Researcher: The target is a GIY-YIG domain-containing protein from Candidatus Moranbacteria, possibly just one domain of it: MNNYFIYLLISQDKQRTYTGFTDNIENRIKKHKTKGVRTTKNFGDFGYIILEKVLPDERLAREAEKYWKSASGRRRIKEILKNKED

The starting design is a 68-residue minibinder: SEEEVIETLENIVDIAKDAKLSKDEGKLVYEFMMRIMKDNGISFSSLNPRIREFLKSVAFKVFKELLQ

Predicted structure:
């Protein structure tokens, strides 16, 4: 059983972000790089960070994704991005 | 909203009880719930008893195993 990951994709200019989840981060990032993901195909160059490592339980992964996409999660992401500008 | 945060915590409790977590898995769930509470200004003492007793149960299991 593989763990799930909540990740943040960040465009080079930091103007666009995408929060996703996957049980295979390497394959998912590759799909983003080859423009196989509609939401991020126009991101240009990007990096990513792992926000959270989640148990191999799809229901817990869904709750974690929901949290990171909520107002609270977006606030935390802004803090993370602000620190990286320094 | 606070109501949505409490619902999220309750969903986590339900899922975790069903999943029969190991110590390491329990620690991850505990840390996630504590982060949610901290991010939203929710104190342990203000939680409903169901969530509070779950968190105490997980913390006890994690710490008891470390002392053995």
């Amino acid at each position: 059983m593989n763990n799930y990951f909540i990740y943040l994709l960040i465009s080079q200019d930091k103007q666009r972000t995408y929060t996703g989840f996957t049980d295979n981060i390497e394959n998912r990032i590759k799909k983003h790089k080859t423009k196989g993901v509609r939401t991020t195909k126009n991101f240009g160059d990007f990096g990513y960070i792992i926000l959270e490592k989640v148990l191999p339980d799809e229901r817990l992964a869904r709750e974690a994704e929901k949290y990171w996409k909520s107002a609270s999660g977006r606030r935390r992401i802004k803090e993370i991005l602000k620190n990286k500008e320094d | 909203s606070e109501e949505e945060v409490i619902e999220t915590l309750e969903n986590i409790v339900d899922i975790a009880k069903d999943a029969k977590l190991s110590k390491d898995e329990g620690k991850l769930v505990y840390e996630f719930m504590m982060r949610i509470m901290k991010d939203n200004g929710i104190s342990f003492s203000s939680l409903n008893p169901r969530i509070r007793e779950f968190l105490k149960s997980v913390a006890f299991k994690v710490f008891k195993e470390l002392l053995q």

Where do they meet?

Modeller: The site on the target includes a strand from E52 to L55, a loop with P56 and D57, and a helical surface bearing R59, L60, E63, A64, K66, Y67 and S72. The binder's first helix lies against R59, L60 and E63, while its second runs from L55 past A64 to Y67 and S72. All structures here, and all verdicts on binding, are computed rather than measured.

Researcher: Each round modifies the best design so far, the parent, and replacements always name binder residues. What does L28Y do?

Modeller: L28, in helix 2, rests against the target's L55. The tyrosine variant is a better predicted binder and becomes the parent. Y28 lies against the target's E52 and V54 and hydrogen-bonds to E52, although the binder's L21 loses touch with L55. Tyrosine probably suits this strand because it offers both a ring for nonpolar contact and a hydroxyl for the carboxylate.

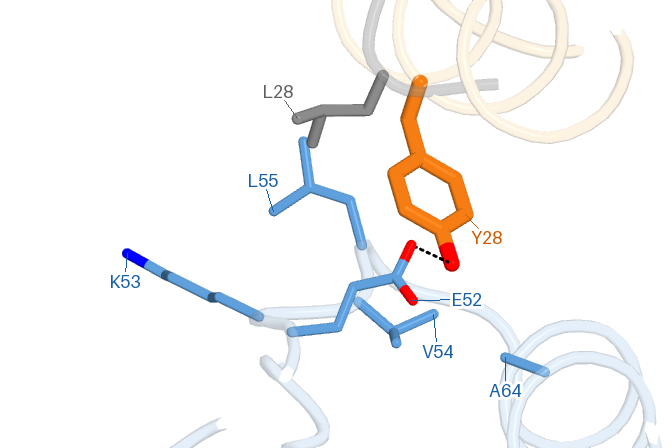
L28Y beside target E52, V54 and L55, with the old side chain gray, the new one orange and target residues blue. These views use one predicted model apiece and draw its polar contacts as dashes; the text counts only contacts that most of the models share.

Researcher: What about I15L+D24V+F32N?

Modeller: I15, in helix 1, sits against the target's R59 and L60. In helix 2, D24 grazes L55 and F32 covers A64 and Y67. The combination is a large predicted loss, with no reliable placement of the binder from which to read contacts. A small polar asparagine may cover that nonpolar patch badly, but the replacements cannot be judged separately.

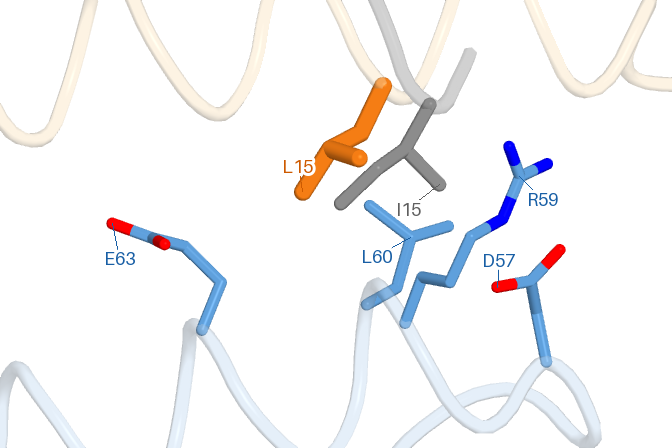
I15L with target D57, R59, L60 and E63.

Researcher: And I12Y+D39E+N40L?

Modeller: I12, in helix 1, just brushes the target's L60 and E63. Late in helix 2, D39 hydrogen-bonds to Y67 and forms a salt bridge with R76, while N40 hydrogen-bonds to Y67 and S72. This set is predicted to be very damaging, and the binding arrangement becomes uncertain. Leucine cannot make asparagine's side-chain hydrogen bonds, and the larger tyrosine or glutamate might fit poorly.

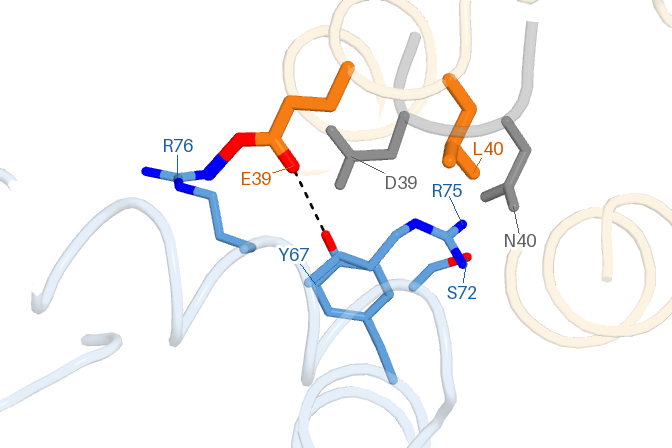
D39E and N40L with target Y67, S72, R75 and R76.

Researcher: How does D18S fare?

Modeller: D18, in helix 1, forms a salt bridge with the target's R59. Serine is predicted to be tolerated, with essentially no change, so the parent stays. S18 hydrogen-bonds to the same arginine, suggesting that a neutral polar partner can stand in for the charge.

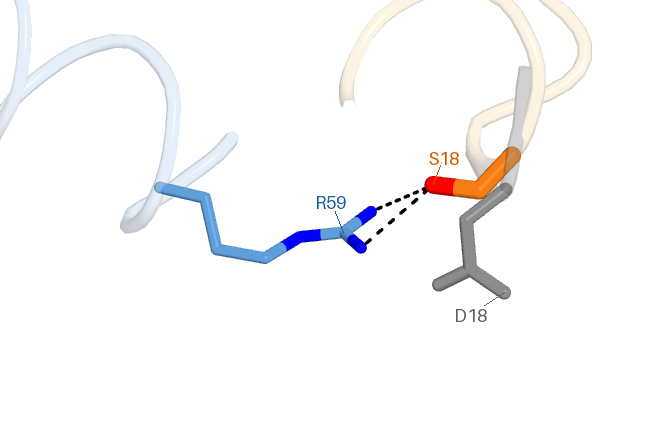
D18S with target R59.

Researcher: What happens with I15D+Y28F+F32V+I36W?

Modeller: I15 touches the target's R59 and L60, Y28 engages E52 and V54, F32 covers A64 and Y67, and I36, in helix 2, also leans on Y67. The variant is a far poorer predicted binder, without a dependable bound structure. It puts a charge beside L60, removes the hydroxyl that bonds to E52 and reshapes the cover over Y67. Any of these could contribute.

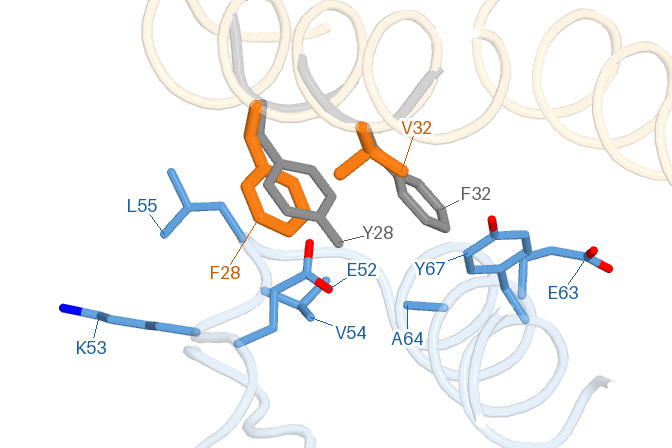
Y28F and F32V, overlaid on the parent's pose, with target E52, V54, L55, A64 and Y67.

Researcher: And I12K+I15D+D18K+I36W?

Modeller: I12 lightly touches the target's L60 and E63, I15 meets R59 and L60, D18 pairs with R59, and I36 contacts Y67. These replacements are computed to be strongly unfavorable, leaving the binder's position unresolved. Plausibly, charges crowd the nonpolar L60 and K18 repels R59, though neither effect is isolated.

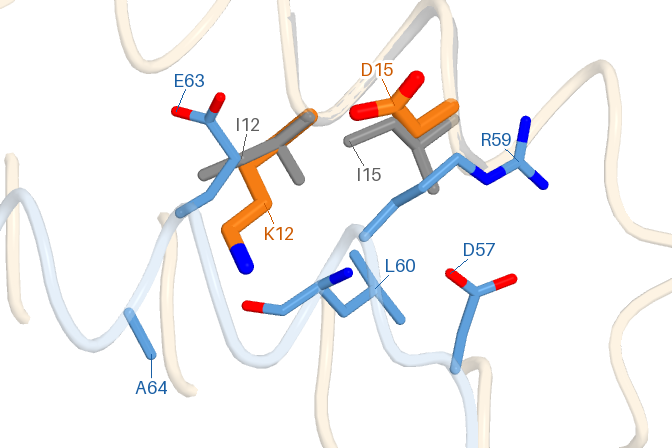
I15D and I12K, overlaid on the parent's pose, with target D57, R59, L60 and E63.

Researcher: What does I15K do alone?

Modeller: It replaces the isoleucine lying against the target's R59 and L60, and is predicted to destabilize the complex severely. No trustworthy arrangement emerges. Lysine would bring positive charge near R59 and give up a compact nonpolar contact with L60. Every variant altering I15 has fared badly, even the one with leucine, so shape may count too, but only lysine appears on its own.

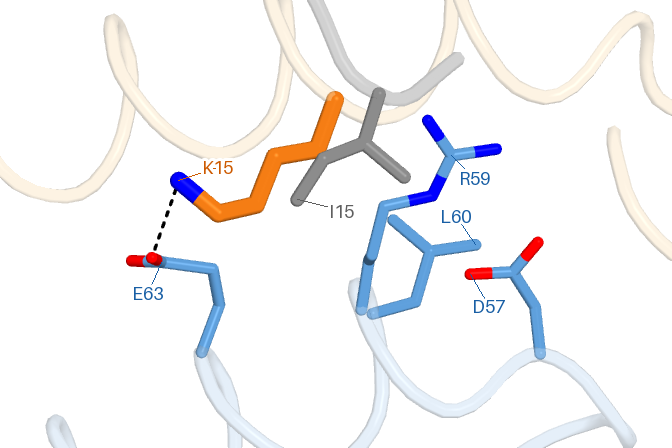
I15K with target D57, R59, L60 and E63.

Researcher: What about L21D?

Modeller: L21, in the loop between the first two helices, has no consistent target contact in this parent. Aspartate is predicted to be advantageous, and the parent now carries L28Y+L21D. D21 has no lasting contact either. Elsewhere, the binder's Y28 gains contact with the target's L60 and R35 with Y67, while N40 loses its hydrogen bond to Y67. The effect may be indirect, since the contacts don't clearly explain it.

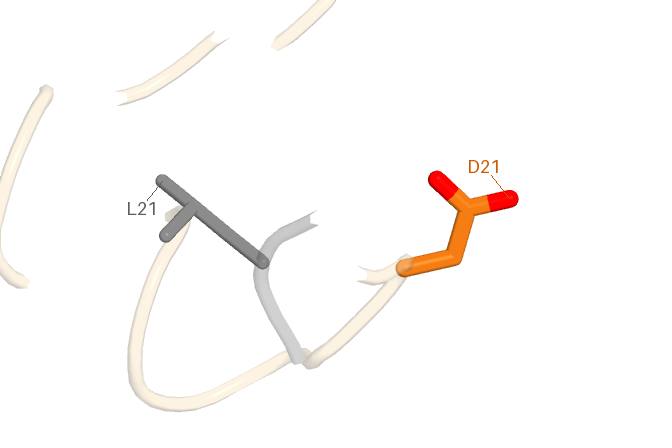
L21D, with the old binder overlaid on the new pose and no target residue near enough to draw.

Researcher: How about R35Y+I36L+N40A?

Modeller: R35, in helix 2, forms a salt bridge with the target's E52 and lies against Y67 and the similarly charged R76. I36 contacts Y67, and N40 now only skims S72. The result is a large predicted loss, with no convincing bound structure. Altered packing around Y67 might be responsible, but no single replacement can be blamed.

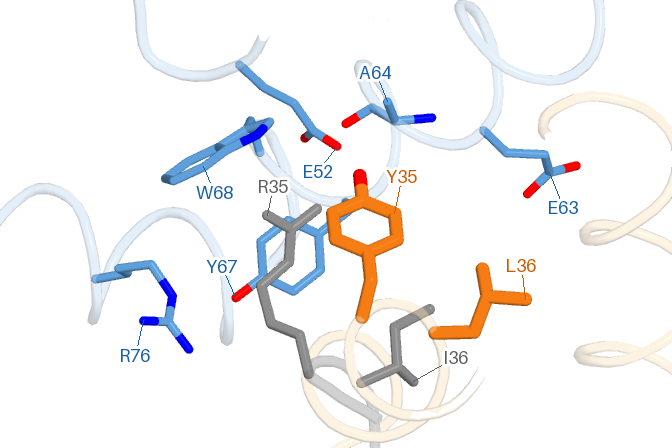
R35Y and I36L, overlaid on the parent's pose, with target E52, Y67, W68 and R76.

Researcher: And D18E+D24S+R35L+D39N?

Modeller: D18 pairs with the target's R59, D24 grazes L55, R35 pairs with E52 beside Y67 and R76, and D39 bonds to Y67 and R76. Together the replacements are predicted to be highly damaging, and the binder finds no clear placement. The salt bridges from positions 35 and 39 become impossible, which may matter, though the cause could equally lie at 18 or 24.

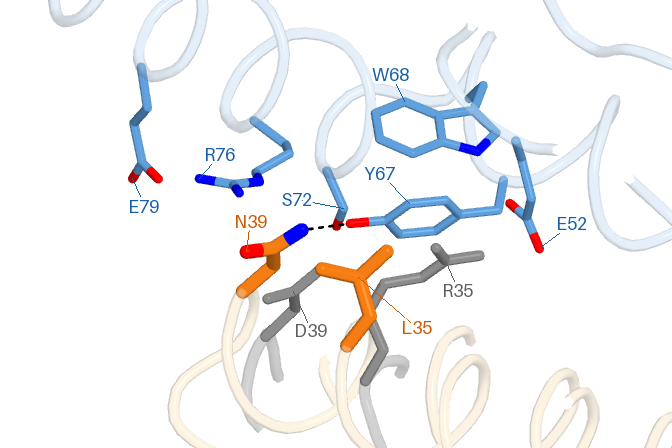
D39N and R35L with target E52, Y67, S72 and R76.

Researcher: What comes of D24E+E25M+R35A?

Modeller: D24 brushes the target's L55, its helix 2 neighbor E25 rests on it, and R35 engages E52, Y67 and R76. The set is computed to be about neutral, so the parent is kept. E24 now lies against L55, M25 reaches both L55 and L60, and the binder's N40 regains its hydrogen bond to Y67. A35 loses the salt bridge and hardly reaches Y67 or R76. Either that bridge matters little, or the added contacts make up for it.

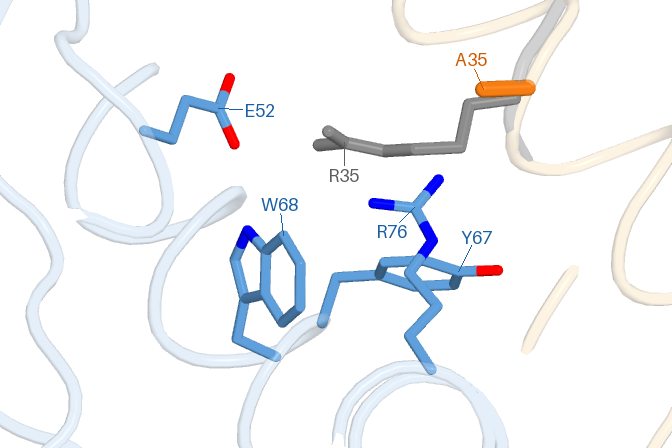
R35A with target E52, Y67, W68 and R76.

Researcher: What does D18E do by itself?

Modeller: D18 is the salt-bridge partner of the target's R59. Lengthening it gives a much poorer predicted binder, with no dependable pose. The charge is unchanged and serine is tolerated here, so the extra length may be awkward in this parent, but the contacts offer no firm explanation.

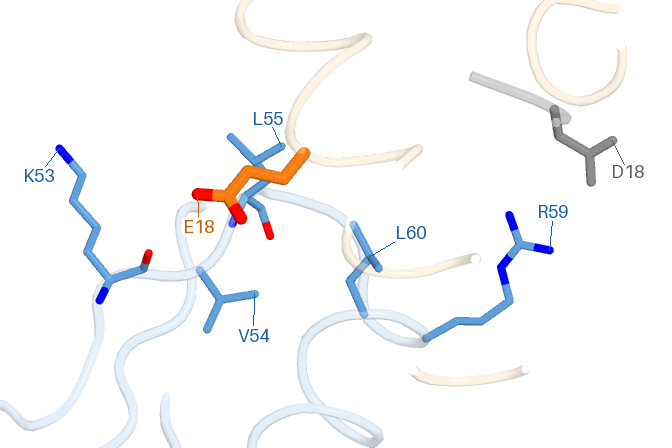
D18E, overlaid on the parent's pose, with target L55, R59 and L60.

Researcher: And D24R?

Modeller: D24 makes only glancing contact with the target's L55. Arginine is computed to be very unfavorable, and the bound arrangement is uncertain. So faint a contact doesn't account for that. Since the tolerated glutamate variant keeps the negative charge, that charge may help, perhaps by stabilizing the start of the binder's own helix.

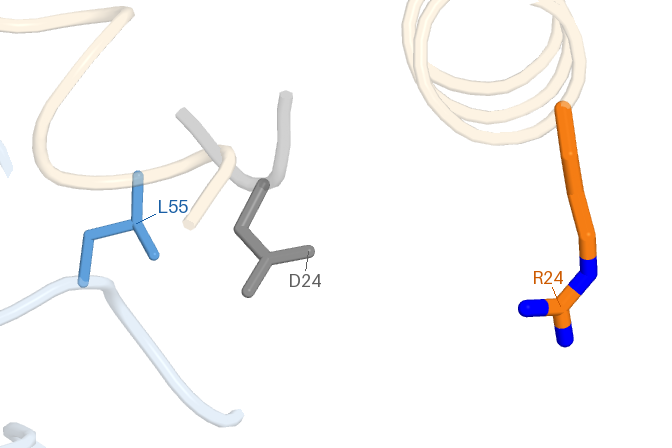
D24R, overlaid on the parent's pose, with target L55.

Researcher: What about D18E+A19K+D21F+S45K?

Modeller: D18 pairs with the target's R59. A19 in helix 1, D21 in the following loop and S45 in a later loop have no regular target contacts. The combination is a predicted gain and becomes the parent. E18 keeps the bridge to R59, K19 lies against the target's D57 and forms a salt bridge with it, and F21 covers L55 and L60. K45 makes no lasting contact. The binder's I12 also settles onto L60, while I36 leaves Y67.

The new charge pair and the ring over the leucines are plausible contributors, though neither is isolated. D18E is a large predicted loss alone, so its effect evidently depends on its company.

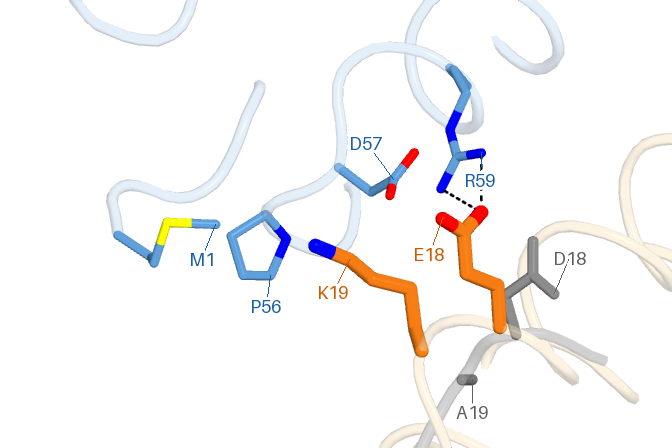
A19K and D18E with target P56, D57 and R59.

Researcher: How does E4W+F32R+R35V fare?

Modeller: E4, early in helix 1, just reaches the target's K66. F32 now rests on E63 and A64, and R35 pairs with E52 while touching Y67 and R76. This variant is predicted to destabilize the complex and is not kept. W4 lies against K66, Y67 and S70. R32 takes over the bridge to E52, hydrogen-bonds to the E63 backbone and touches A64, while V35 scarcely meets Y67 or R76.

The binder's I36 and N40 regain contacts with Y67, and N40 bonds to S72, but T8 loses its bond to K66, I12 leaves L60 and F21 leaves L55. Those losses, or the cost of placing a charge over A64, may outweigh the additions.

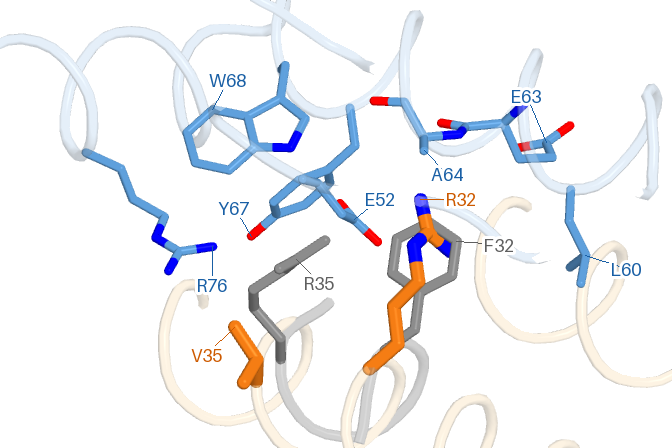
F32R and R35V with target E52, E63, A64, Y67 and R76.

Researcher: And T8R+F32L+S57A?

Modeller: T8, in helix 1, hydrogen-bonds to the target's E63 and K66, and F32 contacts E63 and A64. The binder's S57, in helix 3, has no persistent target contact. These replacements are computed to be favorable and are carried forward. R8 lies along E63 and forms a salt bridge with it, despite the positive K66 nearby. L32 keeps the contact with A64, and A57 makes no regular one.

Elsewhere, the binder's N11 loses its hydrogen bond to E63, D39 switches its hydrogen bond from Y67 to S72 while packing less against S72, and K19 comes close to the positive R59. The new bridge may help, leucine may suffice over A64, and alanine may steady helix 3, but the credit can't be divided.

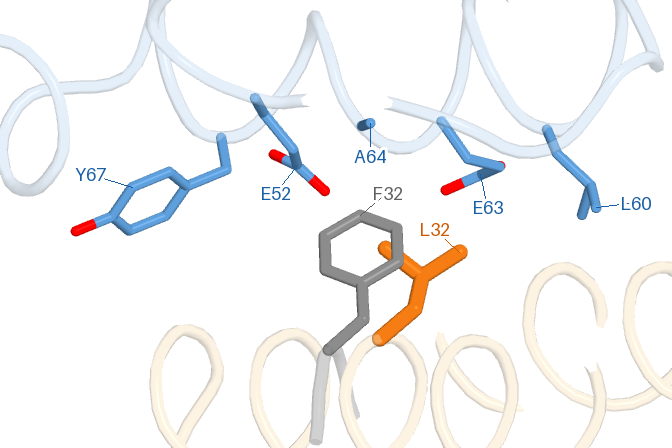
F32L with target L60, E63, A64 and Y67.

Researcher: Which design is best overall?

Modeller: That last variant, which differs from the start by T8R+D18E+A19K+L21F+L28Y+F32L+S45K+S57A. It is a far better predicted binder than the starting design, with a confidently modelled interface. Its sequence is: SEEEVIERLENIVDIAKEKKFSKDEGKYVYELMMRIMKDNGISFKSLNPRIREFLKAVAFKVFKELLQ

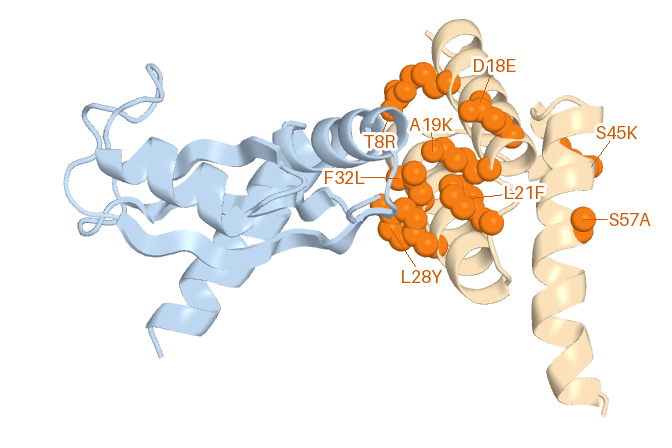
The final complex, with the target pale blue, the binder pale orange and side chains that differ from the start as orange spheres.

Researcher: So what does this target want from a binder?

Modeller: The predictions favor nonpolar cover over the target's L55, L60 and A64, supplied by the binder's I12, I15, F21 and L32, with E25 also resting on L55. Tyrosine at 28, lying along the strand and bonding to E52, has the support of a single replacement. Around this core they favor complementary charges: binder R8 for target E63, K19 for D57, E18 for R59 and R35 for E52, with D39 hydrogen-bonding to S72. Not every pair looks essential, since serine at 18 is tolerated, as is alanine at 35 alongside other replacements.

They argue against lysine at 15 and arginine at 24 and, less directly, against polar or charged residues at 32 and extensive remodelling opposite Y67. Positions 18 and 21 need judging with their neighbors: glutamate at 18 is predicted to be damaging alone yet belongs to the best design, and both aspartate and phenylalanine at 21 appear in predicted gains.